Engineer: The target is serine/threonine-protein kinase B from Cyanophyceae, possibly one domain of it: MLITVFSCFHPAIARAVTTTSAAAPKTAVVEPVSPPSAADNLQKLRETNACVGCDFNGISLKDLNLSSANLEGANLSQADLERTNLQGANLKGTDLREADLGKTLLAGADLSGANLLGADLEKANLQGANLTNANLQKADLEKANLTHARLDGANLQDADGEGMIGVDPNQFNS

The starting minibinder is: QKPPTEEERDGVKDEMNAFNAKAQEEVDELRAEIAAAPPEERDELRQVLAELEAEIAVVRQQFTNIKDRNMELRKAHDAAQQ

Backbone model:
Amino acid sequence: MLITVFSCFHPAIARAVTTTSAAAPKTAVVEPVSPPSAADNLQKLRETNACVGCDFNGISLKDLNLSSANLEGANLSQADLERTNLQGANLKGTDLREADLGKTLLAGADLSGANLLGADLEKANLQGANLTNANLQKADLEKANLTHARLDGANLQDADGEGMIGVDPNQFNS
Amino acid sequence: QKPPTEEERDGVKDEMNAFNAKAQEEVDELRAEIAAAPPEERDELRQVLAELEAEIAVVRQQFTNIKDRNMELRKAHDAAQQ
Repeated sequence: MLITVFSCFHPAIARAVTTTSAAAPKTAVVEPVSPPSAADNLQKLRETNACVGCDFNGISLKDLNLSSANLEGANLSQADLERTNLQGANLKGTDLREADLGKTLLAGADLSGANLLGADLEKANLQGANLTNANLQKADLEKANLTHARLDGANLQDADGEGMIGVDPNQFNS
Repeated sequence: QKPPTEEERDGVKDEMNAFNAKAQEEVDELRAEIAAAPPEERDELRQVLAELEAEIAVVRQQFTNIKDRNMELRKAHDAAQQ
């Protein structure tokens, strides 16, 4: 299982480490401002419980207490949020594609308009969460608790709801 | 045609999370190297970054394909039990 993963890193790392020569300059270019690093974003989130529109792609945020955090519009695609406390968090319009939200506490969270395509929500607590217009295509909702969740306009195509609580099973009948 | 066990699915998830964490560390290191480099070296380093990002995307797609296959096997199994 891991062979492909490890082989992918070796060529890029070796090339980055051994590059020592500058190419001849071709044109004058105005240098753009560097985007915030993941460390900068994590510090902002840790200090203020907020990081609106921030990039957390592929970042581990597991086992954190982010209750009531403001992460509106953040990029959390591929992020590891397993067992994180996001109760009451503002996750409106977030990109959560392929994120790991297993066993996450999301009670009362606002996920309206969030993109959860392929997200893992196994055993997540979504009680009273707002999932209005969320994209849950291919999401794993196995054993998730959706009691009192709002699902108006949510797309549940190809989602897996085995053992899910609080939702009409007919929403998963194909 | 057996669906994967919970342990097998957890293993894939753990591998994906570990890969993503390592991949992001390498992207951040390369971005810091670009920011610190003399301007005449930055285009070459940005090219290296683009190659790294492309490799990360390929590996992420492999994980997505495995997850999609596992989901289809579980849904087919559940349908057969009804």

Analyst: Every structure and outcome here is a computed prediction rather than a laboratory measurement.

Engineer: What does R46M do in the binder's second helix?

Analyst: Predicted binding is about the same. Neither arginine nor methionine keeps a steady contact with the target, and the starting design remains the parent.

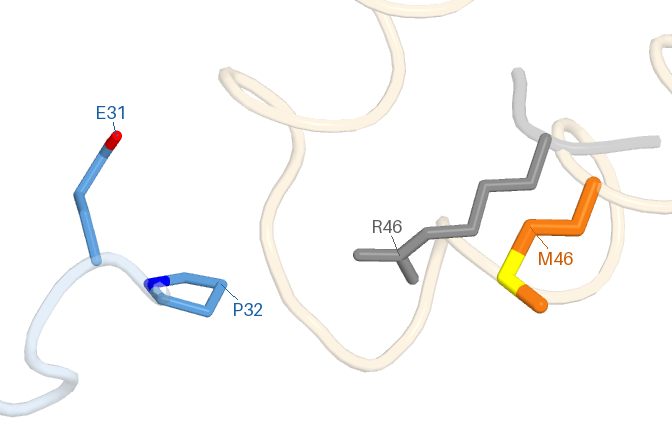
R46M is shown with the old side chain in gray, the new one in orange, and target Glu31 and Pro32 in blue. In every panel, a dashed line is a polar contact in that particular model; the description keeps to bonds found in a majority of the models.

Engineer: And R74H, further along that helix?

Analyst: It is predicted to impair binding, so it is dropped. Arg74 forms salt bridges with target Asp140 and Asp160, whereas histidine hydrogen-bonds to target Glu162. Shorter and mostly neutral, histidine probably suits this acidic patch less well. Binder Arg9 also loses its bridge to target Glu122.

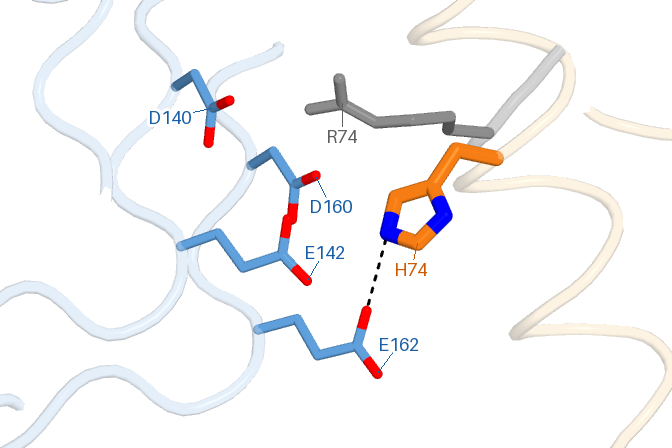
R74H is shown with target Asp140, Glu142, Asp160 and Glu162.

Engineer: What about N20Q in the first helix?

Analyst: The calculation strongly disfavors it. Asn20 rests against target Gly58 and hydrogen-bonds to both the backbone and side chain of target Gln78. Glutamine keeps only the backbone bond, the binder shifts, and its Asp68 loses a salt bridge to target Lys138. One extra methylene seems to misplace the amide, and Asn20 stays.

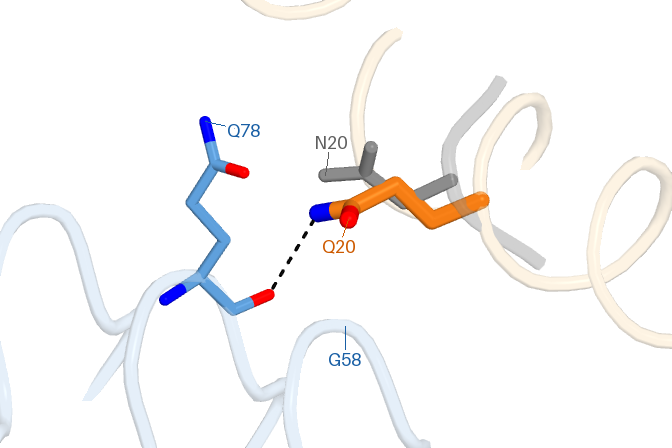
N20Q appears beside target Gly58 and Gln78.

Engineer: How does R60H fare in the second helix?

Analyst: Predicted binding is much weaker, so the parent keeps Arg60. Both side chains lie against target Gln78, but histidine hydrogen-bonds to it instead of to target Asn57. The binder shifts, and its Lys13 loses contacts with target Glu82 and Asp100. Arginine's reach to Asn57 may help hold the binder in position.

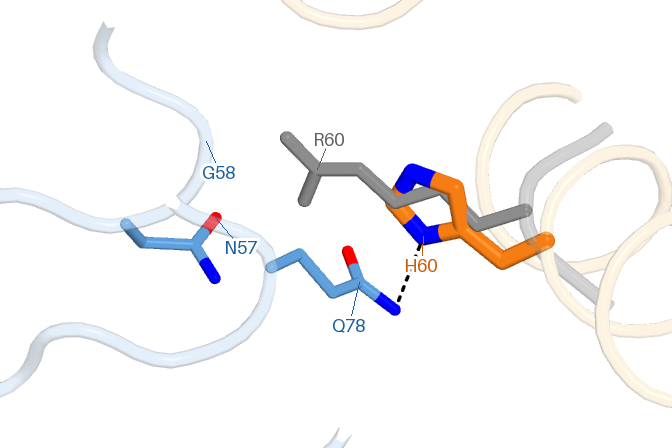
R60H is shown with target Asn57, Gly58 and Gln78.

Engineer: And E44S, earlier in that helix?

Analyst: The calculation is indifferent, and the parent stands. Glu44 has no steady partner, and serine only grazes target Ala22. A few contacts elsewhere disappear, including binder Val48 against target Ala16, at no evident net cost.

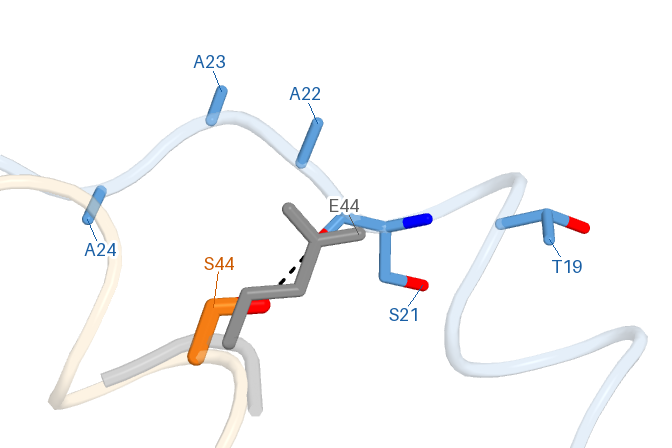
E44S appears with target Thr19, Ser21, Ala22, Ala23 and Ala24.

Engineer: What does D78R do near the binder's C-terminus?

Analyst: It is predicted to improve binding, and this design becomes the parent. Asp78 sits close to target Asp160 and Glu162, all negatively charged. Arginine forms salt bridges with both and leans against Glu162, while binder Lys75 gains contact with Asp160. Turning repulsion into attraction is the likely benefit.

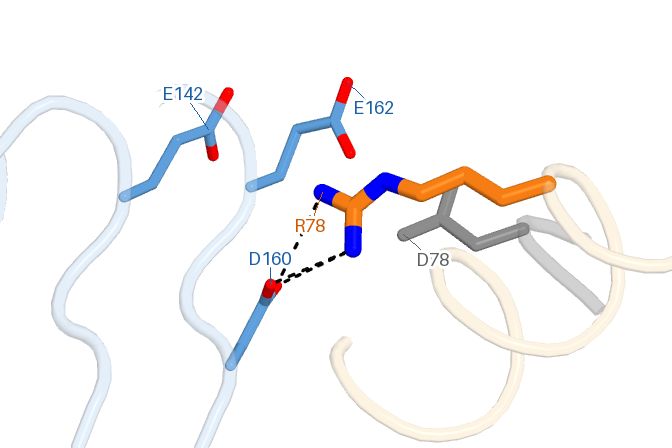
D78R is shown with target Glu142, Asp160 and Glu162.

Engineer: What about E6P, at the start of the first helix?

Analyst: Predicted binding hardly changes, so Glu6 stays. It bridges to target Lys123 but also sits near the like-charged target Glu122. Proline gives up both interactions, which may offset each other, and binder Arg9 gains a bridge to target Asp140.

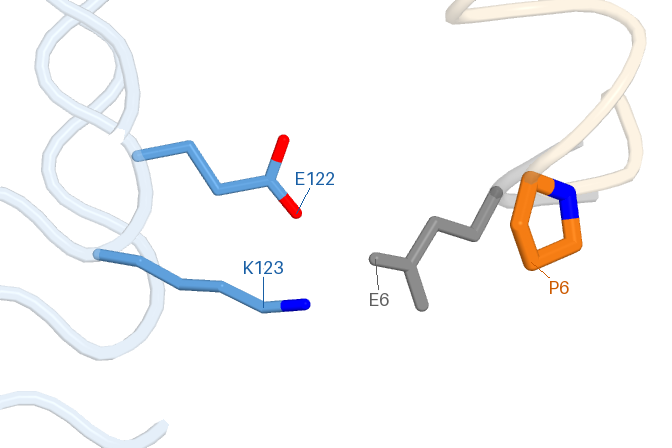
E6P appears beside target Glu122 and Lys123.

Engineer: And E15R in the same helix?

Analyst: It is expected to bind about as well as the parent, and is not kept. Glu15 only brushes target Ile3, and arginine finds no lasting partner. A charge reversal probably offers little without an acidic group to pair with.

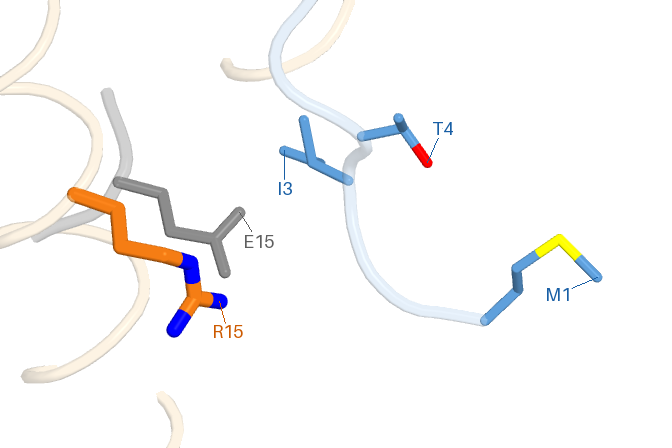
E15R is shown with target Met1, Ile3 and Thr4.

Engineer: How does L52A fare in the second helix?

Analyst: It is neither favored nor disfavored by the calculation. Alanine loses leucine's faint contact with target Ile13, which apparently contributes little. The parent is unchanged.

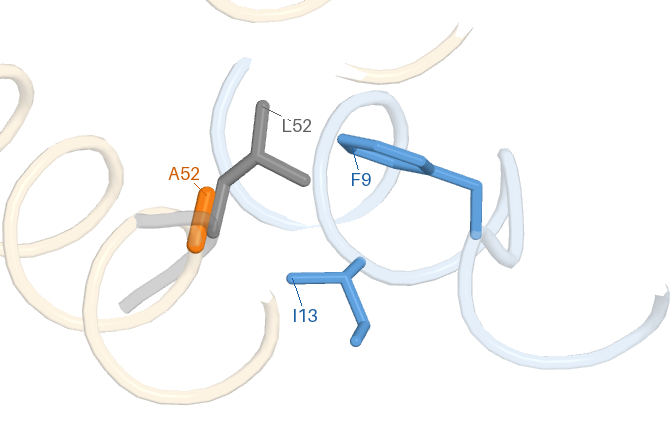
L52A appears with target Phe9 and Ile13.

Engineer: What does V12T do in the first helix?

Analyst: Predicted binding stays level, and Val12 remains. Valine and the similarly shaped threonine both just skim target Met1. Binder Arg9 loses a bridge to target Glu142, while binder Asp10 is no longer near target Glu122, so lost attraction and relieved repulsion may balance.

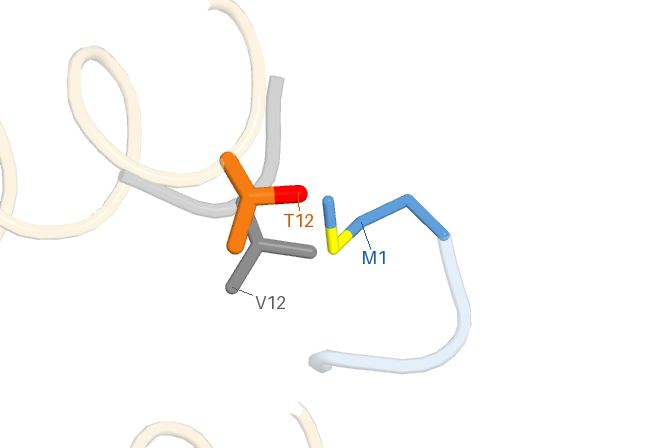
V12T is shown beside target Met1.

Engineer: And L30I, later in that helix?

Analyst: The calculation sees no real difference. Neither isomer engages the target steadily, and the parent keeps leucine.

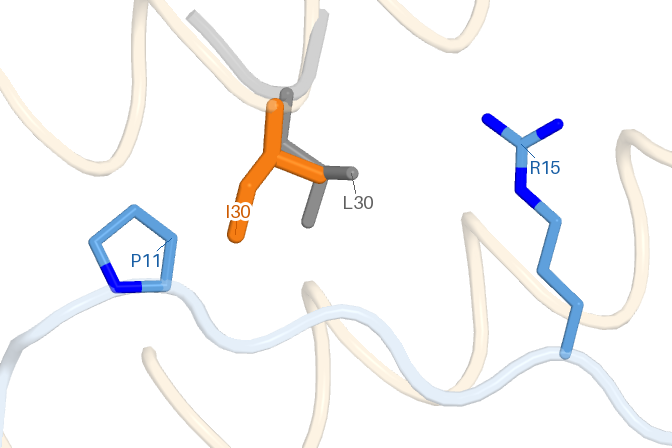
L30I appears with target Pro11 and Arg15.

Engineer: What about Q24R, also in the first helix?

Analyst: Predicted binding is stronger, so it joins D78R in the parent. Gln24 lies against target Ile59. Arginine keeps that contact and reaches further across the target, touching Ala38, hydrogen-bonding to the backbones of Asp55 and Asn57, and forming a salt bridge with Asp55. Its length, charge and multiple hydrogen-bond donors seem well matched to this site.

Elsewhere, binder Ala21 gains a backbone hydrogen bond with target Gly58, and binder Met16 and Asp28 meet target Glu98 and Ser37, respectively. Some contacts go, including binder Arg9's bridge to target Glu142.

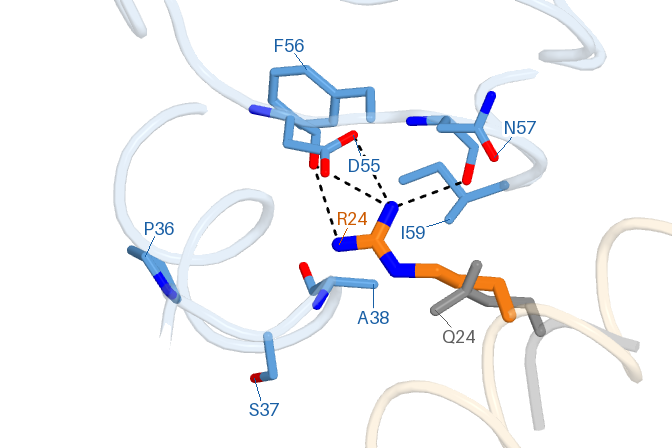
Q24R is shown with target Ala38, Asp55, Asn57 and Ile59.

Engineer: How does A37L fare in the loop between the helices?

Analyst: Expected binding is much the same, so it is not carried forward. Neither residue holds onto the target. Binder Val59 gains contact with target Val5 and binder Met16 leaves target Glu98, with no apparent net effect.

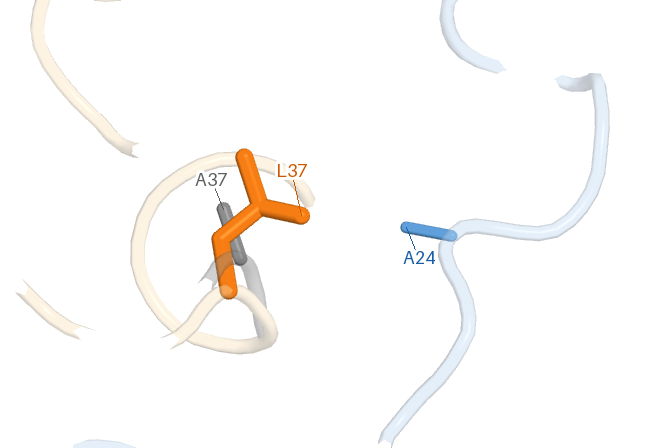
A37L appears near target Ala24, with the old binder laid onto the new pose.

Engineer: And D28A in the first helix?

Analyst: This design is expected to be a much weaker binder, so Asp28 stays. Aspartate sits against target Ser37 and hydrogen-bonds to the backbone of target Ala38, and alanine does neither. The binder shifts, losing its Arg24 bridge to target Asp55, its Ala21 bond to target Gly58 and its Met16 contact with target Glu98. Asp28 may therefore brace the surrounding network.

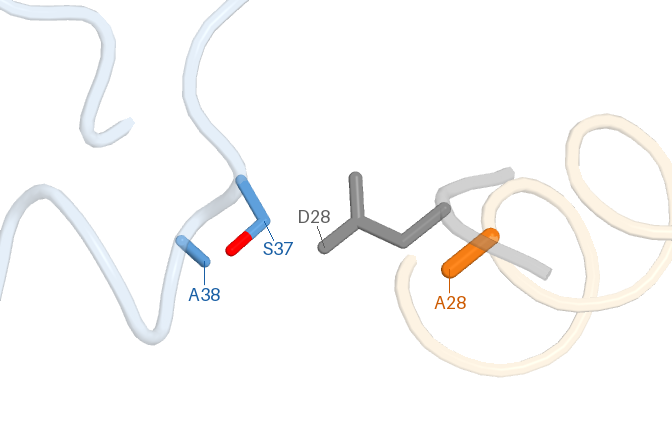
D28A is shown with target Ser37 and Ala38.

Engineer: What does E26Y do in that helix?

Analyst: Predicted binding is essentially unchanged, and the parent stands. Glutamate grazes target Ser7, while tyrosine grazes target Val17. Binder Glu33 and Pro38 gain contacts with target Thr20 and Lys26, respectively, without evident benefit.

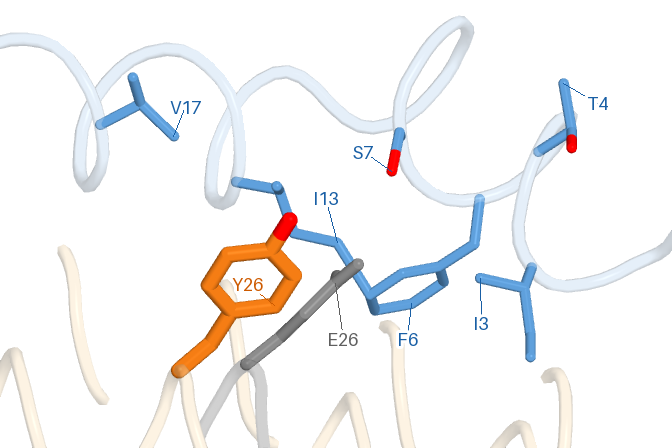
E26Y appears with target Ile3, Phe6, Ser7, Ile13 and Val17.

Engineer: Which design is best overall?

Analyst: Q24R/D78R, whose predicted binding is much stronger than the starting design's, with a confidently modelled interface: QKPPTEEERDGVKDEMNAFNAKAREEVDELRAEIAAAPPEERDELRQVLAELEAEIAVVRQQFTNIKDRNMELRKAHRAAQQ

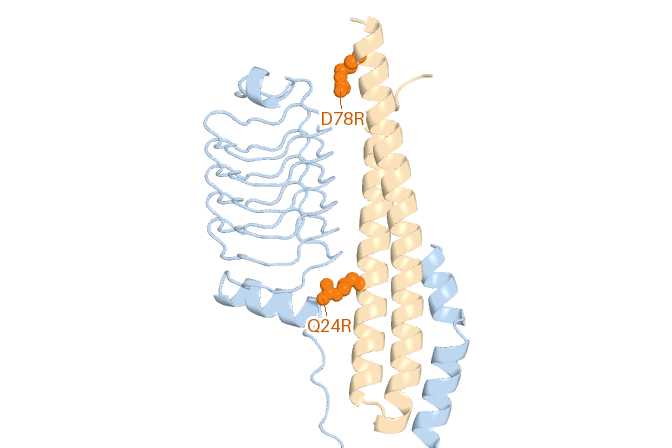
The whole final complex shows the target in pale blue, the binder in pale orange and the Q24R/D78R side chains as orange spheres.

Engineer: So what does this target want from a binder?

Analyst: The predictions favor long, positive side chains that reach its acidic loops. Binder Arg74 and Arg78 cover the patch of target Asp140, Glu142, Asp160 and Glu162, while binder Arg24 engages target Asp55 and the nearby backbone. Binder Arg9, Lys13 and Lys67 add salt bridges, though no edit tests them.

They also favor precisely placed hydrogen bonds: asparagine at binder position 20 for target Gln78, arginine at 60 for target Asn57, and aspartate at 28 for the backbone of target Ala38.

On the binder, they argue against an acid at 78, histidine at 60 or 74, a longer amide at 20, and alanine at 28. Edits at positions that remain in faint contact or none, even those adding positive charge or hydrophobic bulk, leave predicted binding about where it is.